The binder covers a largely helical surface of a DUF86 domain-containing protein from Pseudomonadota. Hydrophobic side chains sit among charged ones on these helices, and a loop rich in aspartate runs alongside them.

The target sequence is: MPRTPQKLLADAIAAGEAILAFTAGKTRQHYGLDMLLRSAVERQFEILGEAIRRLEVLDSRLALKISEHRRIIAFRNLIAHGYDSLDDDVVWQTITEKVPVLLNDARVLLDECDRQGGTK

The binder is a nanobody, which starts as: QVQLVESGGGLVQAGGSLRLSCAASGRISNIISIGWFRQAPGKERDIVAAIYFEIEYDYYADSVKGRFTISRDNAKNTVYLQMNSLKPEDTAVYYCNAKSPLGGPRSVYQSWGQGTQVTVSS

Residues are numbered sequentially along each chain, not by an antibody scheme. All structures and effects on binding are computed predictions, and none has been tested by experiment. Each step mutates the running best, initially the starting nanobody, and is compared with it.

## Step 1: positions 33 and 52

What happens when S33T+Y52F adds a methyl group in CDR1 and removes a hydroxyl in CDR2? The variant ranks far worse. In the starting binder, Ser33 only grazes target Asp87, while Tyr52 rests against target Leu78 and hydrogen-bonds to the Asp87 backbone. The variant cannot be placed reliably on the target, and the old contacts do not explain so large a drop.

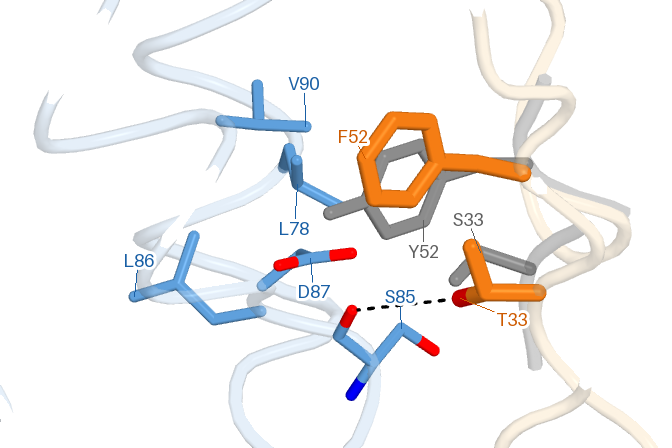
Y52F+S33T near target Leu78, Asp87 and Val90, with old side chains in gray, new ones in orange and target residues in blue. Throughout, dashed lines are the polar contacts of just the one model drawn; the text counts only contacts that most of the models share.

## Step 2: changes in every CDR

How does I32S+D58Y+R106H+S107R fare? It ranks worse, with an uncertain binding position. Binder Ile32 originally lies against target Ser85, Asp58 forms a salt bridge with target Arg71, and Arg106 forms one with target Glu42. Histidine is shorter than arginine and mostly neutral, and an arginine one position along need not reach the same partner.

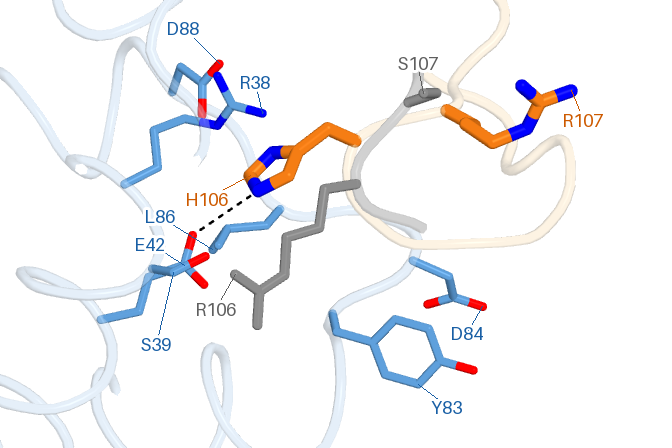
R106H+S107R beside target Arg38, Glu42 and Tyr83.

## Step 3: a lysine and a proline

What does A50K+D58A+R106P+S107T do to the ranking? The design comes out worse, and no dependable pose emerges. Lysine puts a long, charged chain where binder Ala50 just brushes the hydrophobic target Val90. Proline can reproduce neither Arg106's salt bridge nor its hydrogen bond to the backbone of target Tyr83. Either mutation could contribute.

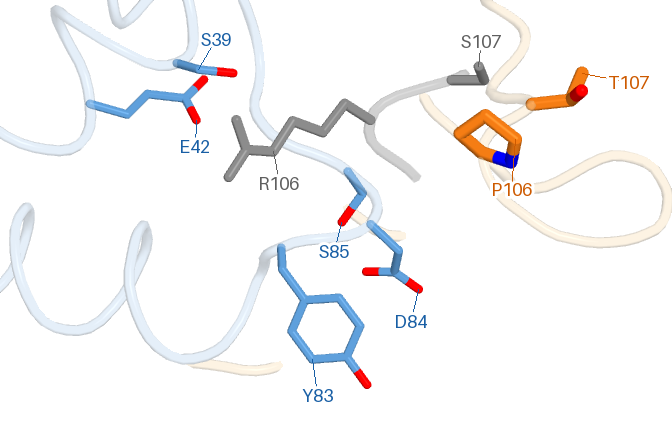
R106P+S107T, overlaid on the earlier pose, near target Glu42 and Tyr83.

## Step 4: hydroxyls out and in

Where does Y57F+K99S+R106T land? It ranks far worse. Binder Tyr57 normally covers target Ala74, Phe75 and Leu78, and Lys99 pairs with target Asp87 and Asp89. The new pose is unresolved, but replacing Lys99 and Arg106 with short, neutral residues plausibly leaves CDR3 poorly matched to the target's acids.

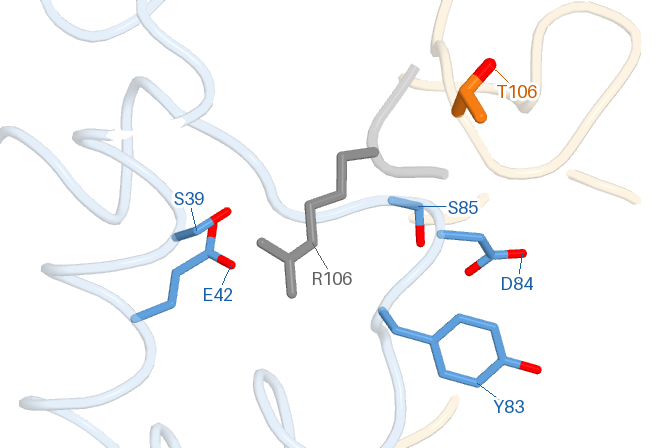
R106T, overlaid on the earlier pose, near target Glu42 and Tyr83.

## Step 5: larger side chains

What comes of adding bulk with S33M+Y52W+Q110Y? The result ranks worse, with no trustworthy placement. Binder Ser33 and Tyr52 both start near target Asp87, and Gln110 skims target Asp89. Enlarging them all may crowd this loop, though no clash is demonstrated.

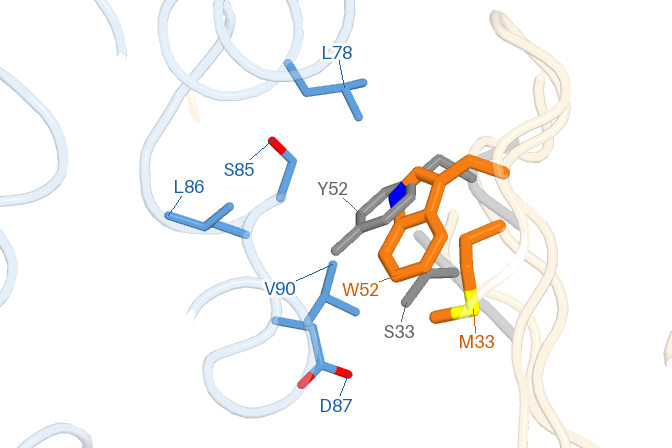
Y52W+S33M beside target Leu78, Asp87 and Val90.

## Step 6: positions 57 and 99

How does Y57M+K99N compare? It ranks worse, and its pose is unsettled. Methionine is hydrophobic but lacks the flat ring that binder Tyr57 lays over target Ala74, Phe75 and Leu78. Asparagine cannot supply Lys99's charge to target Asp87 and Asp89. The two effects cannot be separated.

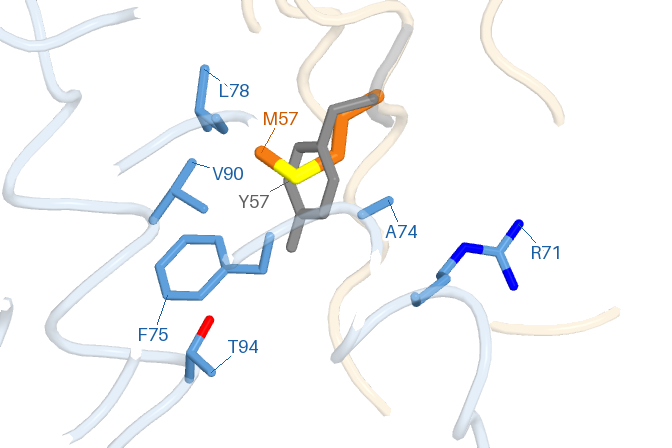
Y57M, overlaid on the earlier pose, near target Ala74, Phe75 and Leu78.

## Step 7: leucine, threonine and glycine

What is the effect of I32L+D58T+P105G? The ranking is essentially unchanged, so the starting design remains the running best. Binder Leu32 keeps the contact with target Ser85 and also reaches Tyr83. Thr58 trades the salt bridge to target Arg71 for a backbone hydrogen bond, and Gly105, like the proline, hardly meets target Tyr83.

Elsewhere, binder Glu54 and Asp62 gain hydrogen bonds to target His81 and Gln93, respectively. The Asp58 salt bridge thus appears dispensable, at least in this combination.

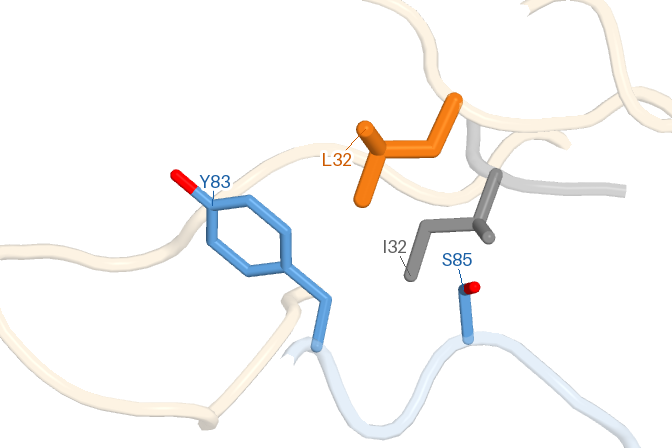
I32L next to target Tyr83 and Ser85.

## Step 8: an acid and two aromatics

How does the binder respond to Y59D+K99Y+G104W? It ranks far worse and has no well-defined pose. Binder Tyr59 ordinarily lies against target Val90, Gln93 and Lys98 and hydrogen-bonds to Glu97. Aspartate would offer less surface and bring like charge toward that glutamate, while tyrosine at 99 cannot form salt bridges. Gly104 has no lasting target contact to lose.

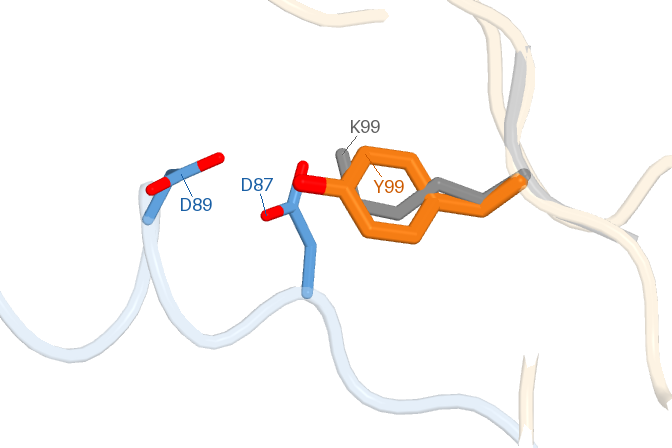
K99Y, overlaid on the earlier pose, beside target Asp87 and Asp89.

## Step 9: three neighbors and position 106

What follows from Y57F+D58W+Y59I+R106N? A far worse ranking, with the binder's placement in doubt. Binder residues 57 to 59 originally stretch across the target helices from Phe75 to Glu97. Isoleucine cannot make Tyr59's side-chain hydrogen bond, and the charges facing target Arg71 and Glu42 also go. No single mutation can be blamed.

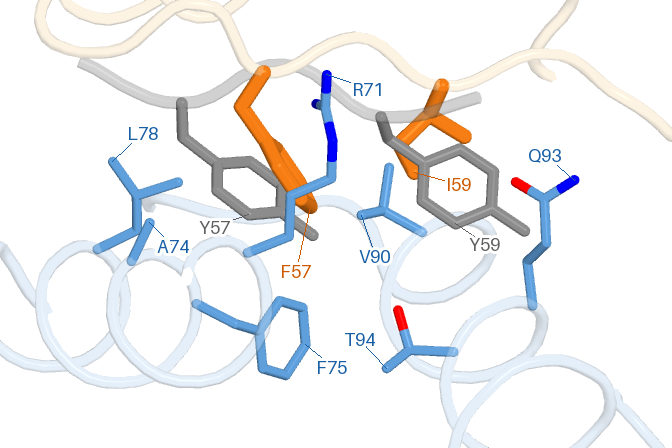
Y57F+Y59I among target Phe75, Leu78, Val90 and Gln93.

## Step 10: positions 59 and 107

Where does Y59E+S107H leave the design? It ranks far worse, without a credible pose. Binder Ser107 has no consistent target contact, so suspicion falls on Tyr59. Glutamate might suit target Lys98, but it gives up the ring against target Val90 and could repel target Glu97.

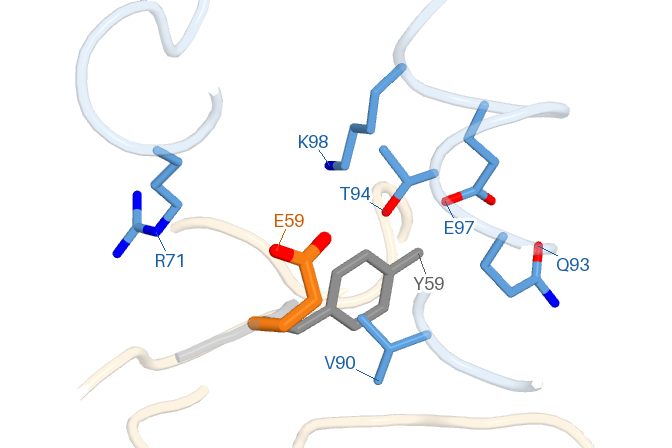
Y59E, overlaid on the earlier pose, near target Val90, Glu97 and Lys98.

## Step 11: moving an arginine

How does Y59T+K99R+R106N rank? Worse than the running best, and its contacts cannot be read reliably. Arginine at binder position 99 preserves the charge facing target Asp87 and Asp89. However, Tyr59's ring and Arg106's link to target Glu42 are removed too, so this says little about arginine itself.

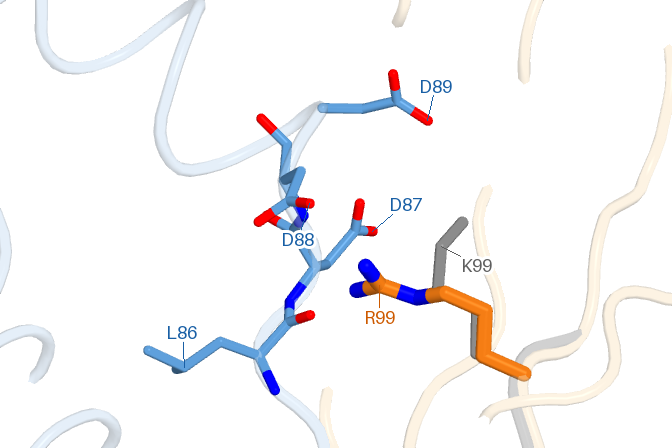
K99R, overlaid on the earlier pose, beside target Asp87 and Asp89.

## Step 12: a leucine and two amides

What happens with Y52L+K99Q+R106N? The design ranks far worse and finds no convincing position. Leucine replaces the binder's ring beside target Leu78. The amides at 99 and 106 can form hydrogen bonds, but probably substitute poorly for positive charges facing target Asp87, Asp89 and Glu42.

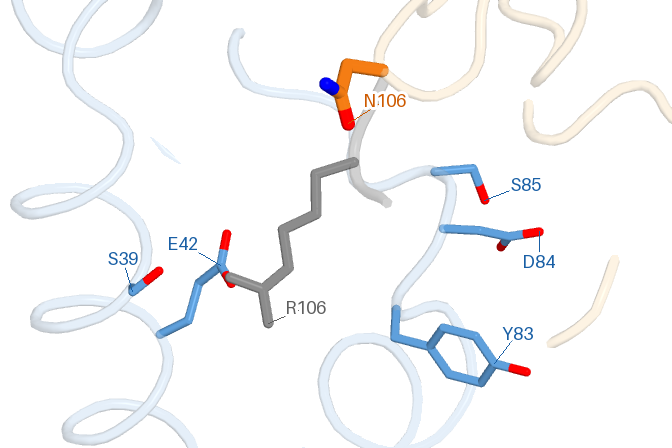
R106N, overlaid on the earlier pose, near target Glu42 and Tyr83.

## Step 13: positions 33 and 57

How does the pair S33Y+Y57F fare? It ranks far worse, leaving the pose uncertain. Tyrosine may be too large for binder Ser33's place beside target Asp87. Phe57 retains a ring that could cover target Phe75 and Leu78, yet every variant carrying Y57F has ranked far worse. The original contacts show no role for the lost hydroxyl.

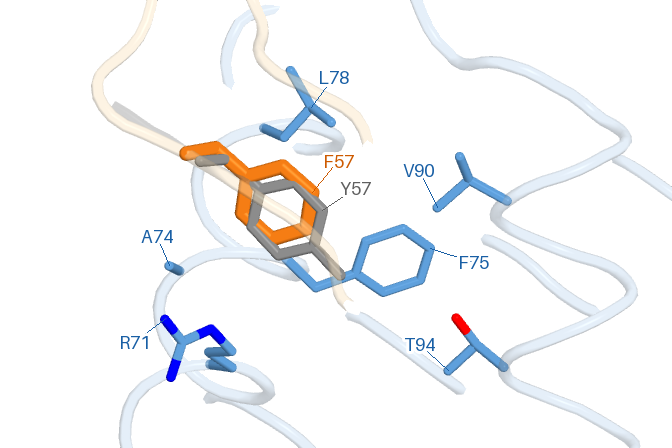
Y57F beside target Ala74, Phe75 and Leu78.

## Step 14: hydrophobic replacements

What does Y52I+R106M+V108L bring? The variant ranks far worse, and its modeled position is unreliable. Branched isoleucine may fit target Leu78 less well than binder Tyr52's ring does. Methionine has much of Arg106's length but no charge for target Glu42, and leucine enlarges Val108 where it meets target Ser85.

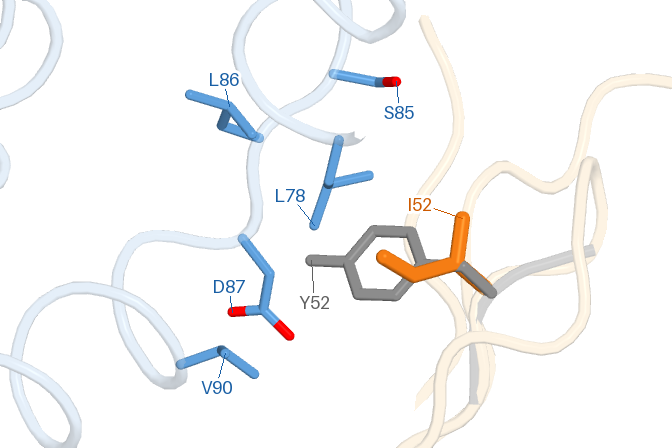
Y52I, overlaid on the earlier pose, near target Leu78, Asp87 and Val90.

## Step 15: positions 57, 106 and 107

How does Y57N+R106L+S107T compare? This design ranks worse, again without a firm pose. The mutations look chemically mismatched: binder position 57 turns small and polar over the target's hydrophobic Phe75 and Leu78, while position 106 turns hydrophobic opposite target Glu42.

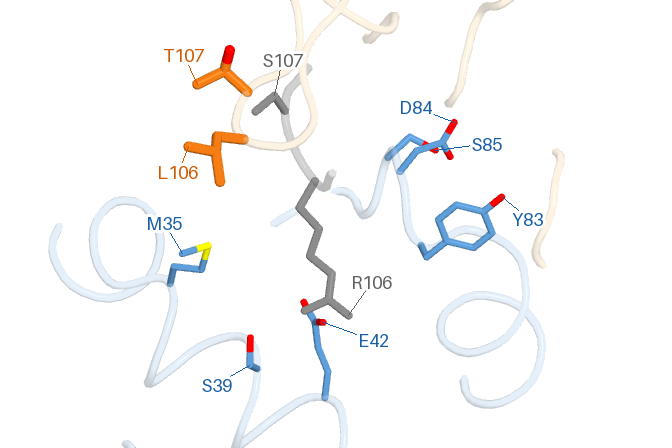
R106L+S107T, overlaid on the earlier pose, near target Glu42 and Tyr83.

## Step 16: two serines in CDR1

What is the outcome of S29F+S33T? It ranks far better and becomes the running best. Where binder Ser33 only grazes target Asp87, Thr33 sits against it and forms a hydrogen bond. Threonine keeps a hydroxyl, and its methyl group may help orient it. Binder Arg106 also gains contact with target Arg38.

Position 29 has no persistent target contact before or after. That makes Thr33 the more visible explanation, but Phe29 could act indirectly, and S33T was also part of the far worse design in step 1.

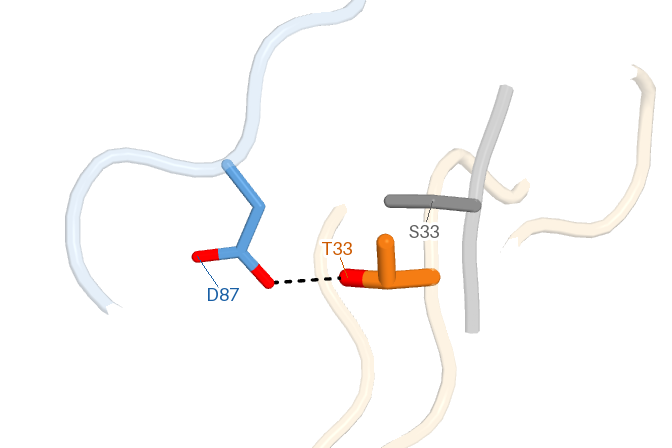
S33T beside target Asp87.

## Step 17: positions 52 to 54

With S29F+S33T in place, what does Y52F+F53L+E54K do? The design ranks better, and all three mutations join the running best. Binder Phe52 loses the hydrogen bond to the backbone of target Asp87, but keeps Leu78 and now fits against target Leu86, Asp87 and Val90. Broader packing may outweigh the lost bond. Positions 53 and 54 make no regular target contact in either form, though they could influence the loop.

Thr33 and Phe52 are the very pair from step 1, so their effect appears to depend on the surrounding binder residues.

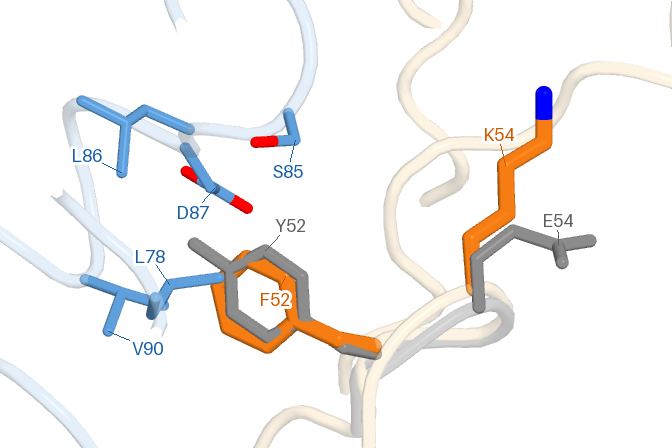
Y52F+E54K with target Leu78, Leu86, Asp87 and Val90.

## Step 18: CDR2 and CDR3 together

What does I55Y+E56P+L102V+Y109E add to that design? It ranks better and is carried forward whole. Binder Ile55 lies against target Leu78 and His81. Tyr55 keeps Leu78, exchanges His81 for target Asn77, and hydrogen-bonds to the Asn77 backbone, which suggests that a ring with a polar tip suits this edge. Binder Tyr57 also picks up target Arg71.

Positions 56, 102 and 109 stay without sustained target contacts. Proline might stiffen CDR2, so the gain cannot be assigned to Tyr55 alone.

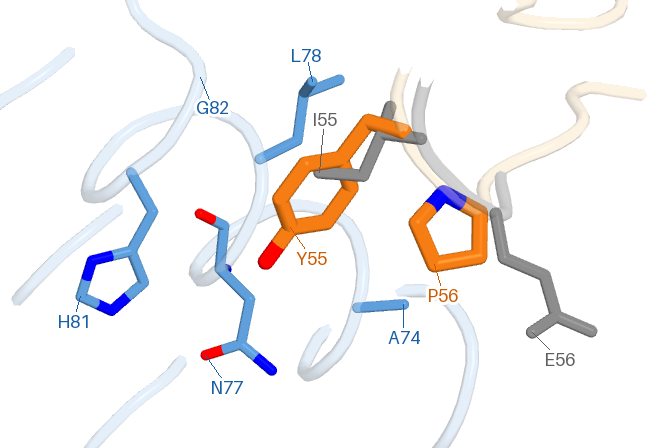
I55Y+E56P near target Asn77, Leu78 and His81.

## The final design and its target

The best design overall carries S29F+S33T+Y52F+F53L+E54K+I55Y+E56P+L102V+Y109E. It ranks far better than the start, and its interface is predicted with confidence.

Its sequence is: QVQLVESGGGLVQAGGSLRLSCAASGRIFNIITIGWFRQAPGKERDIVAAIFLKYPYDYYADSVKGRFTISRDNAKNTVYLQMNSLKPEDTAVYYCNAKSPVGGPRSVEQSWGQGTQVTVSS

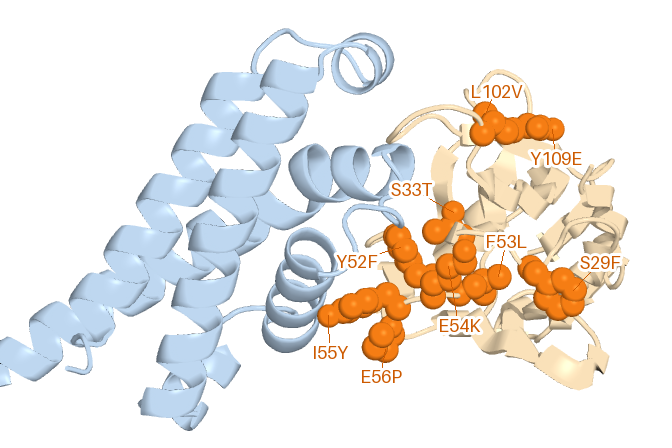
The final complex, with the target in pale blue, the binder in pale orange and side chains that differ from the start as orange spheres.

The predictions favor aromatic CDR2 residues over the target's helices. Binder Phe52, Tyr55 and Tyr57 gather around target Leu78, with Tyr57 also covering Ala74 and Phe75. Tyr59 spans target Val90, Gln93 and Lys98 and hydrogen-bonds to Glu97. The binder's framework extends the interface: Phe37 meets target Asp89, Ile47 meets Gln93, Tyr60 meets Arg71, and Asp62 and Lys65 pair with target Lys98 and Glu68, respectively. These framework positions were never varied.

For the target's acids, the predictions favor binder Lys99 facing Asp87 and Asp89, a small hydroxyl-bearing Thr33 beside Asp87, and Arg106 reaching Glu42, even with target Arg38 nearby. Binder Asp58, opposite target Arg71, seems more negotiable.

They disfavor designs with bulk at binder position 33, aliphatic residues or tryptophan at 52, or any tested replacement of Tyr57, Tyr59, Lys99 or Arg106, especially acids at 59. Because every mutation came with others, these are preferences inferred from combinations. The safest reading is to keep those tyrosines and positive charges while refining the fit around target Leu78 and Asp87.